Student: The target is a NUDIX hydrolase domain-containing protein from the Rhizobium/Agrobacterium group: MLANDNKSPSGDLAREIAQAGAICYRRADDGRLEVLMVGSRRNGRWGVPKGHLAAGESSDLTASRESFEEAGVIGSVDRAVFGSFTYRKDSTPHRYHVAVHLLEVTGISDDYPEKTIRKKAWFPLDAAVTEASQPGLRALMVKLANSMRVPSF

The starting design is a 71-residue minibinder: MASSVDGLSRDRLRRYLRAAERLLEEYREERERILAGGERSPADRRYLARAAQAERYLEELIAEARELLAQ

Structure prediction before any mutation:
């Protein structure tokens, strides 16, 4: 009997559930990129704001909405999907497919729906590569690091 | 720690305001889509309640940003 992972018994369906989220970034004073990460509600593991698409909502709008609701982020979301990752929750057999957009942060609202529910923090991009809990999200942080010039001082 | 709009340059404050207004508009449009539909599911009701809260936060933030820009 296999003791692994995303393998279900033959005949069971793991449904894919569509989500969208954002890598919320800014340039620090020294020109380096920083990303805003949020803790999961369940165990505080670091990730990005994300959630289910509402009826008729495109993934870029979902990403922007969830970034405000979870972290107070206000900014400019790129309509193009930057990349995606999949994850699972222990509580369901489902796989969650997250379309990820880049969002340039303009500001952070002090008041927002999940202010008391989730921790948040700014990470230098190189730290975000190691701190993101989901392997697919870490790969996207690496992709971002490679696709942008890293300012040096 | 104070937050929001304090200390932003006027150019950055304008961009912040426009982004917040765009987001508020999207909430309002989604509400209209949901309310125009037939029976509302429990998920729709939960969305509407969360959206109403988010809209109030955005309305306050927009009012504050507009007031600062009017100075």
């Amino acid at each position: 009997m296999l003791a692994n992972d995303n393998k279900s018994p033959s005949g069971d369906l793991a449904r894919e559930i569509a989500q969208a989220g954002a890598i919320c970034y800014r340039r620090a004073d020294d020109g380096r990129l920083e990303v805003l990460m949020v803790g999961s509600r369940r165990n505080g593991r670091w990730g990005v704001p994300k959630g289910h698409l509402a009826a008729g909502e495109s993934s870029d709008l979902t990403a922007s909405r969830e970034s405000f609701e979870e972290a107070g982020v206000i900014g400019s979301v790129d309509r193009a999907v930057f990349g995606s990752f999949t994850y699972r929750k222990d509580s369901t057999p489902h796989r969650y497919h997250v379309a990820v957009h880049l969002l340039e942060v303009t500001g952070i609202s002090d008041d927002y729906p999940e202010k008391t529910i989730r921790k948040k923090a700014w990470f230098p991009l190189d730290a975000a590569v190691t701190e993101a809990s989901q392997p697919g999200l870490r790969a996207l942080m690496v992709k971002l690091a490679n696709s942008m010039r890293v300012p040096s001082f | 720690m104070a937050s929001s709009v304090d200390g932003l340059s006027r150019d950055r404050l304008r961009r912040y305001l426009r982004a917040a207004e765009r987001l508020l508009e999207e909430y309002r449009e989604e509400r209209e889509r949901i309310l125009a539909g037939g029976e509302r599911s429990p998920a729709d009701r939960r969305y509407l309640a969360r959206a109403a809260q988010a809209e109030r936060y955005l309305e306050e933030l927009i009012a504050e940003a507009r007031e600062l820009l009017a100075q």

How does it sit?

Tutor: All structures and binding changes here come from a model's predictions of each interface, not from measurement. On binder helix 1, R12, Y16, A19 and A20 cover target strand residues I74, G75, T106 and G107. Binder L23 and Y27 meet the target helix bearing R65, F68 and E69. On binder helix 2, Y57 and L58 also touch target F68, with Y57 reaching the target's D111–P113 loop.

Student: What happens with binder mutations M1H, S4Y, L23T and Y47R?

Tutor: The calculation strongly disfavors them. The binder shifts pose: position 4 loses its hydrogen bonds to target I108 and D110, and position 23 trades target R65 and F68 for I74. Neither H1 nor R47 finds a lasting partner. No single mutation can be blamed.

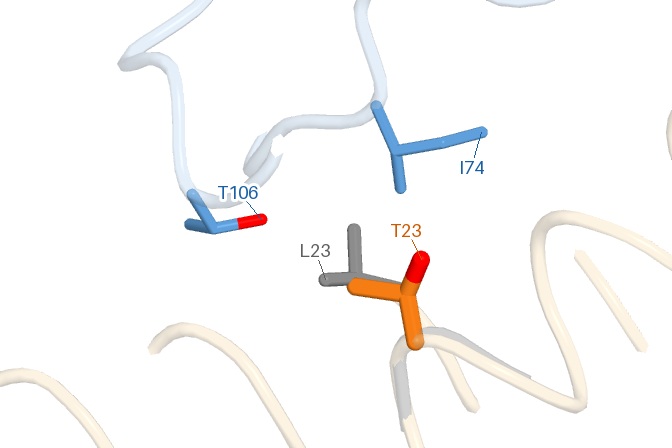
L23T in an overlay, with the old side chain gray, the new one orange, and target I74 and T106 blue. In every panel, a dashed line is a polar contact in that particular model; only those that persist from model to model count as bonds in the text.

Student: What about A19Q alone?

Tutor: It is heavily disfavored. Alanine rests on target G75, whereas the glutamine variant cannot be placed reliably. The contacts don't reveal why.

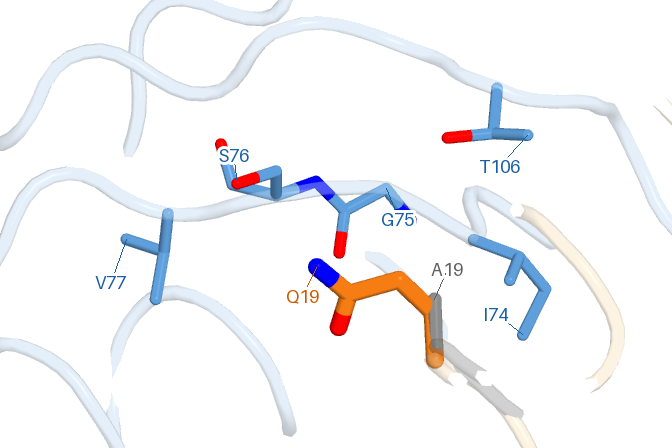
A19Q superimposed beside target I74, G75, S76 and T106.

Student: And Y16N, Y27Q, R33M and Q53E?

Tutor: That set is strongly disfavored, with no dependable pose. It removes the rings lying against target I74 and R65, which plausibly matters, though the mutations beside target A55 and P113 may contribute.

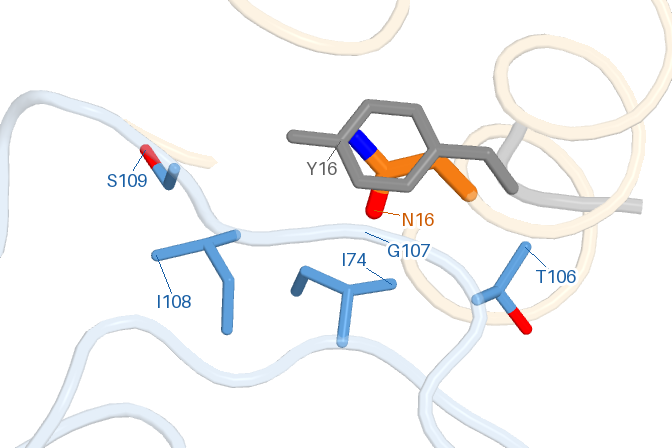
Y16N overlaid near target I74, T106 and G107.

Student: How does A19V fare?

Tutor: It is disfavored by a wide margin, and the binder's placement becomes uncertain. Valine branches close to the backbone and suits helices less than alanine, so it may sit awkwardly over target G75.

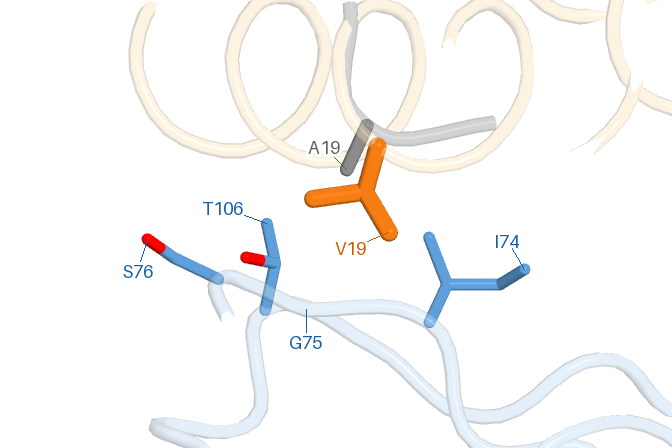
A19V superimposed beside target I74, G75, S76 and T106.

Student: What does E60K do?

Tutor: The calculation favors it, making this variant the incumbent, the design that further mutations build on. The glutamate on helix 2 has no stable partner, but lysine forms a salt bridge with target D111. Complementing that acidic loop probably explains the gain, even though binder R50 now lies near the like-charged target R65.

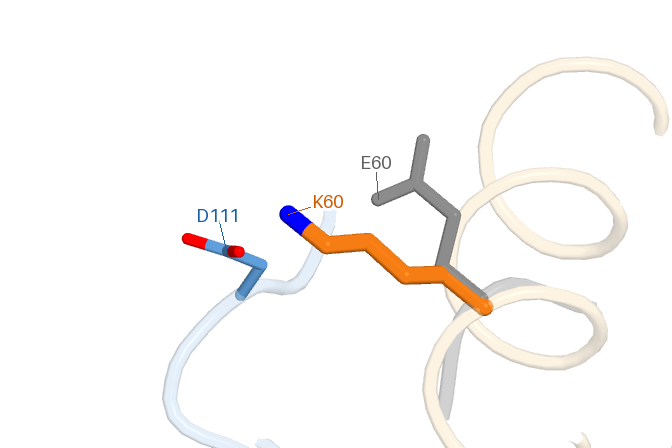
E60K with target D111.

Student: With K60 in place, what about R15M, L23F, E30D and L61W?

Tutor: They are strongly disfavored, leaving no trustworthy pose. In the incumbent, binder L23 touches target F68 and E30 touches target A54, while binder R15 and L61 only graze the surface. The added rings might crowd the interface, but their effects aren't isolated.

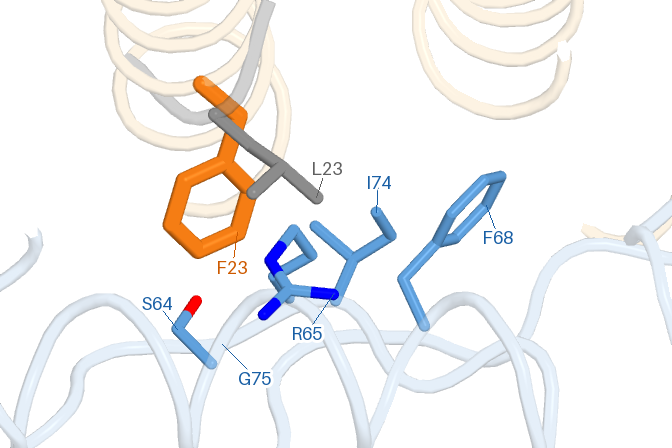
L23F overlaid near target R65, F68 and I74.

Student: And Y16L, L23Y, Y27W and Y57K?

Tutor: This variant is also heavily disfavored, and no clear arrangement emerges. It reshapes the side chains covering target I74, R65, F68 and the D111 loop all at once, presumably spoiling their fit.

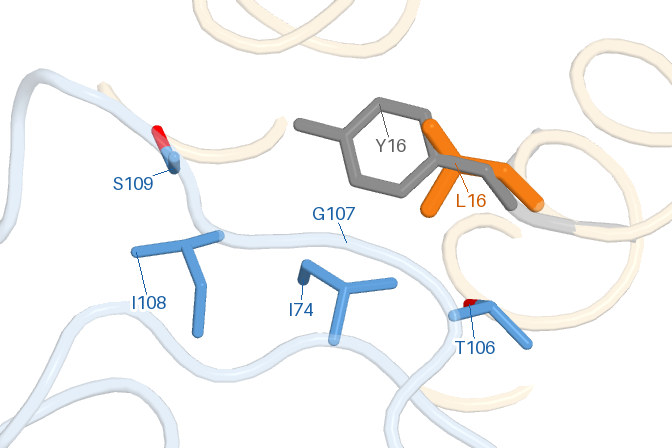
Y16L superimposed beside target I74, T106 and G107.

Student: How does A19N compare?

Tutor: It is about level with the incumbent and isn't kept. Asparagine stays against target G75 and adds hydrogen bonds to target S76 and T106. Polar groups give up water to form such bonds, which may explain why extra contacts bring no clear gain.

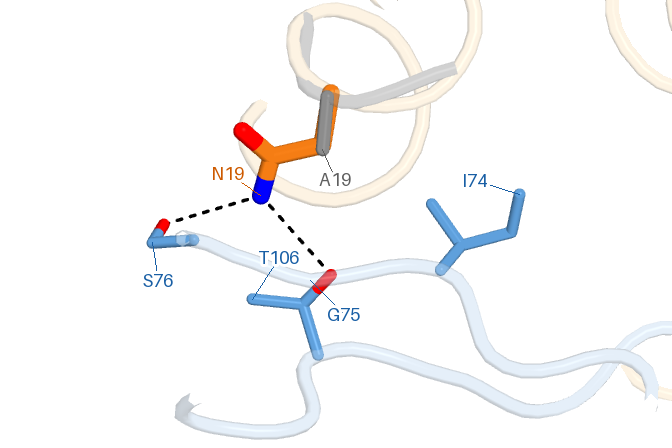
A19N with target G75, S76 and T106.

Student: What about Y57E?

Tutor: The calculation strongly disfavors it and yields no reliable pose. Tyrosine spans target F68, D111, Y112 and P113. Glutamate removes that broad surface and brings negative charge toward D111, both likely costs.

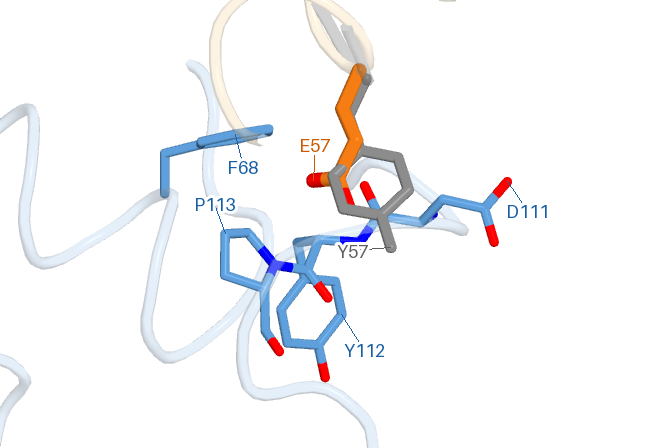
Y57E overlaid near target F68, D111, Y112 and P113.

Student: Suppose Y57E comes with R15I, Y16F and E30R?

Tutor: The result is again strongly disfavored. Binder I15 settles against target T106, and F16 and R30 preserve their positions' packing. However, binder E57 sits by the like-charged target D111 without the tyrosine's other contacts, and binder Y47 disengages. New salt bridges elsewhere apparently cannot compensate.

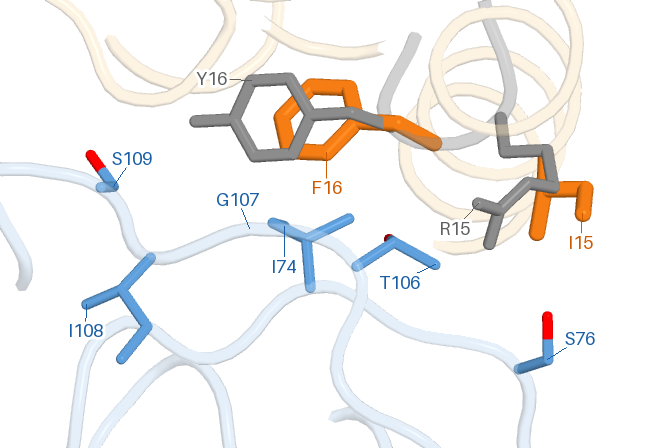
Y16F and R15I with target I74, T106 and G107.

Student: And A19S, E26R, I34L and Y57E?

Tutor: These are disfavored by a large margin. Binder S19 hydrogen-bonds to the backbone of target G75, R26 pairs with target E57, and L34 makes no lasting contact. Yet the binder's own E57 again faces target D111. Given its effect alone, Y57E is the likeliest cause.

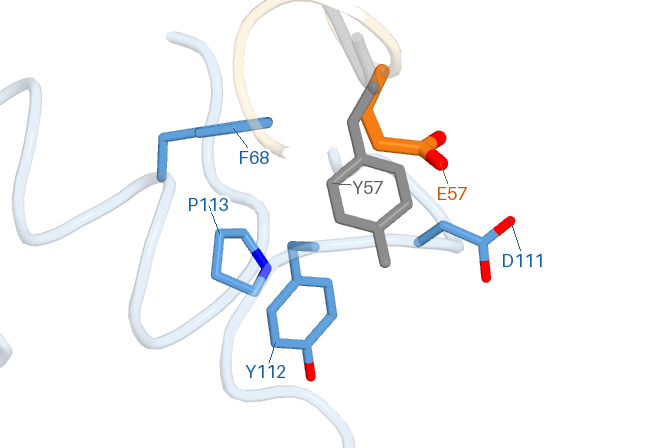
Y57E with target F68, D111, Y112 and P113.

Student: What comes of R12N, Q53L, L58Y and L61H?

Tutor: They are heavily disfavored, and the pose is unresolved. Binder R12 normally hydrogen-bonds to the backbone of target V105 and T106, which asparagine may be too short to reach. Tyrosine at 58 might also crowd target F68, but neither idea is tested separately.

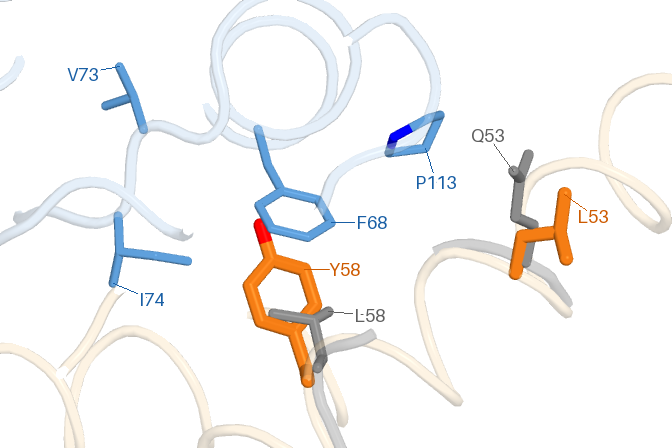
L58Y and Q53L superimposed beside target F68, I74 and P113.

Student: What about L58N by itself?

Tutor: That mutation is strongly disfavored, with no convincing placement. Leucine lies against target F68, and asparagine is similar in size but polar. This suggests that the ring needs a hydrophobic neighbor, although asparagine may also weaken helix 2.

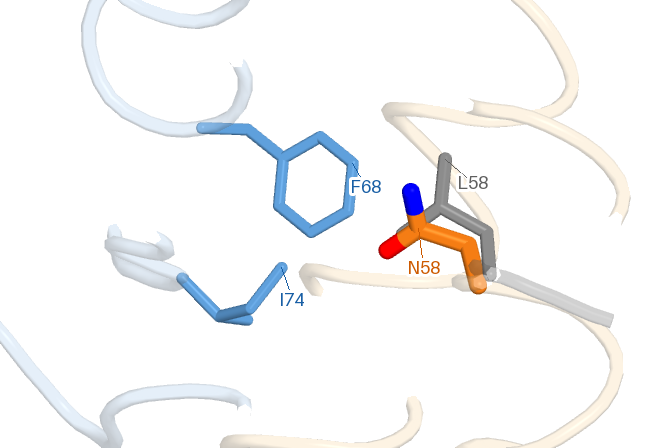
L58N overlaid near target F68 and I74.

Student: How do Y27L, R33H, R50H and L61M fare?

Tutor: The calculation sharply disfavors them and cannot settle on a pose. In the incumbent, target E69 accepts a hydrogen bond from binder Y27 and forms a salt bridge with binder R50. Leucine has no hydroxyl, and histidine is shorter than arginine and mostly neutral, so E69 plausibly loses both partners.

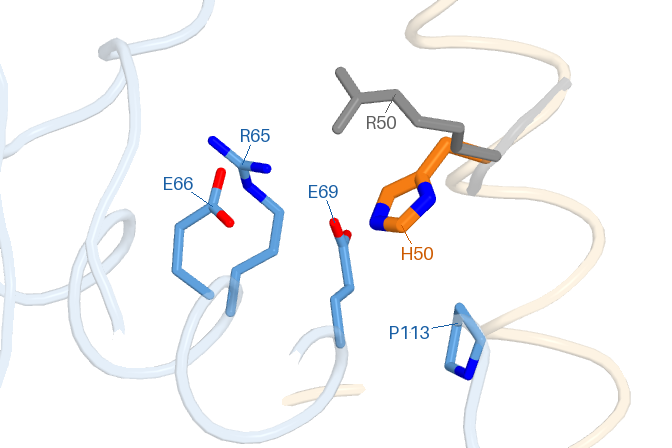
R50H superimposed beside target R65, E66 and E69.

Student: And L23V?

Tutor: It is disfavored. Leucine touches target F68, but with valine the binder moves, and position 23 meets target P135 instead. Valine is still hydrophobic, so reach or shape probably matters here.

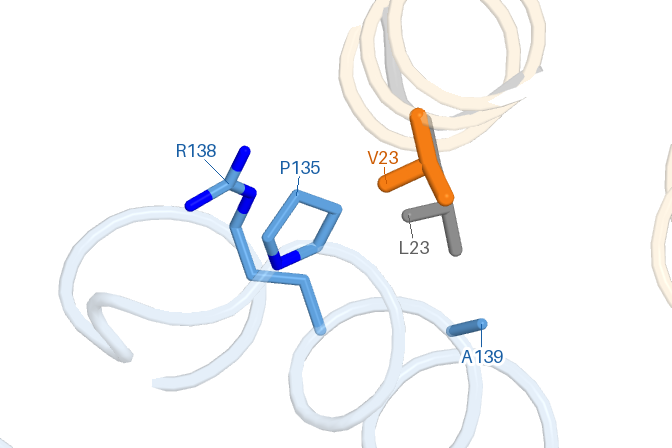
L23V in an overlay with target P135, R138 and A139.

Student: What about Y16I, L23W, R50E and L58I?

Tutor: Together they are strongly disfavored. The binder relocates: I16 and W23 meet target T130, I58 meets target A139, and E50 hydrogen-bonds to target S84, T86 and H97. These contacts seem a poor exchange for those with target I74, F68 and E69.

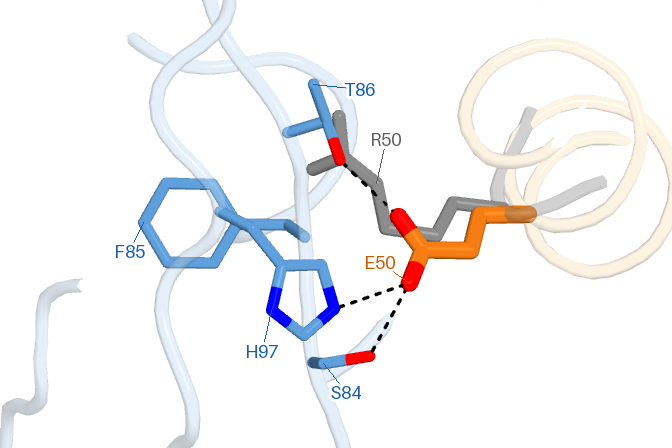
R50E in an overlay with target S84, T86 and H97.

Student: What happens with M1P, A19Q, E26N and Y47F?

Tutor: This variant is favored and becomes the incumbent, retaining K60. Binder Q19 keeps the contact with target G75 and adds a hydrogen bond to target T106. N26 still rests on target L61, F47 still covers target A54 and R65, and P1 has no regular partner. Binder R33 also engages target A55 and G56. Since A19Q alone is heavily disfavored in the starting design, its effect appears to depend on the surrounding sequence, and no one mutation earns the credit.

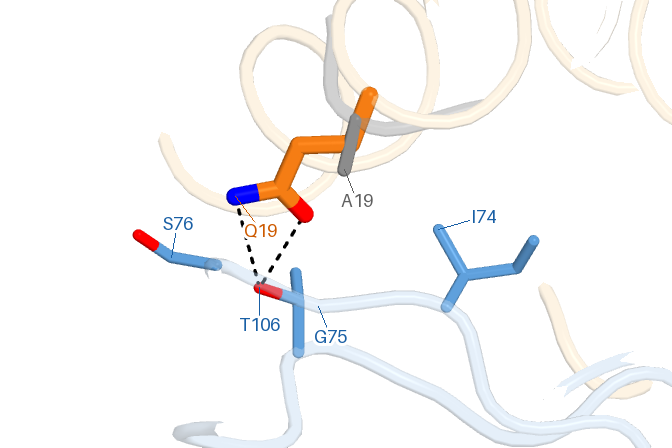
A19Q with target I74, G75, S76 and T106.

Student: On that incumbent, what does Y16F do?

Tutor: The calculation is essentially indifferent, so Y16 stays. Phenylalanine covers target I74, T106 and G107 just as tyrosine does, suggesting that the ring matters more than the hydroxyl.

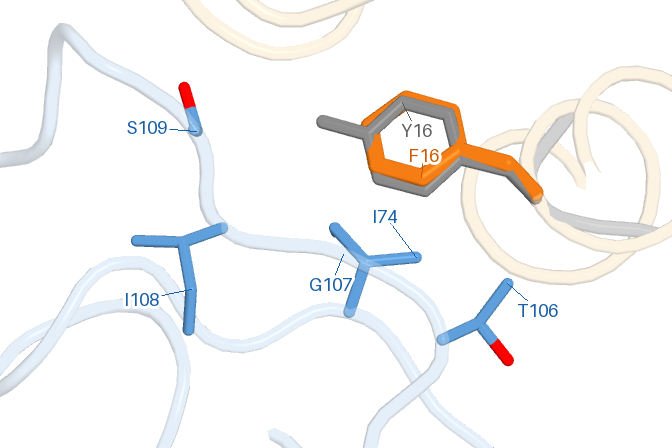
Y16F with target I74, T106 and G107.

Student: And Q19S, E30L, R46Y and L58V?

Tutor: They are disfavored. Binder positions 19, 30 and 46 lose their hydrogen bonds to target T106, A55 and H52, respectively. V58 still touches target F68, but binder R12 and A20 lose their hold on the target's strands. The cost may be spread across these losses.

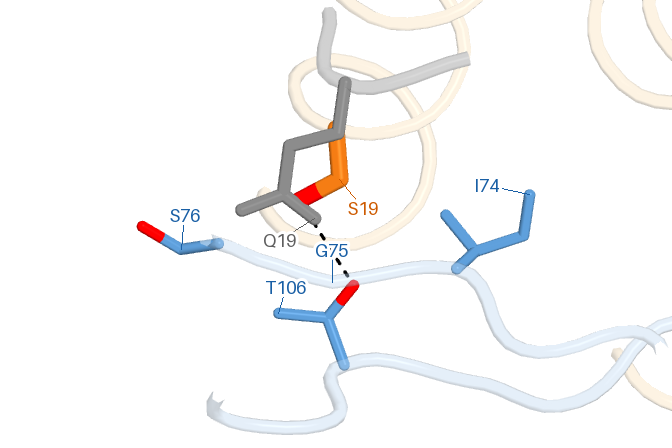
Q19S with target I74, G75, S76 and T106.

Student: Which design comes out best overall?

Tutor: The one carrying M1P, A19Q, E26N, Y47F and E60K, which the calculation strongly favors over the start: PASSVDGLSRDRLRRYLRQAERLLENYREERERILAGGERSPADRRFLARAAQAERYLEKLIAEARELLAQ

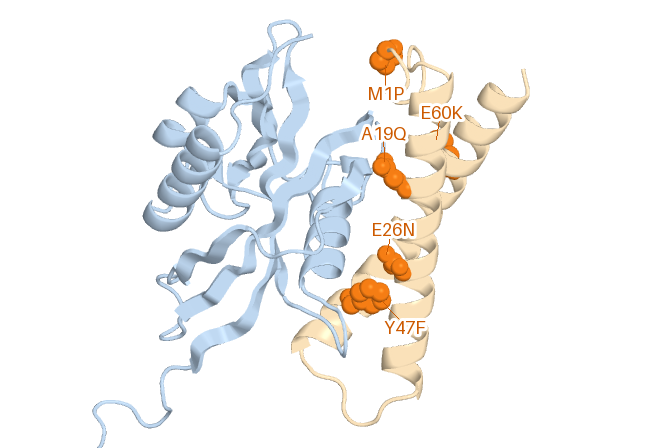
The final complex, with the target pale blue, the binder pale orange and the mutated side chains as orange spheres.

Student: So what does this target want from a binder?

Tutor: The predictions favor hydrophobic cover around target F68 and I74: leucines at binder 23 and 58, and an aromatic ring at 16, where tyrosine and phenylalanine do about equally well. At the target's D111–P113 loop, they favor binder Y57 for packing and K60 for charge pairing.

Around that center, the favored design has binder R12 bonding to the backbone of target T106, binder Y27 and R50 holding target E69, and a ring at binder 47 over target A54 and R65. Evidence for these is weaker, because they change only in groups. Binder position 19 can take an amide that bonds to target T106, depending on context.

The predictions argue against glutamate at binder 57, asparagine at 58 and valine at 23 or, in the starting design, at 19. They favor adding polar contacts at the rim only while the central packing stays intact.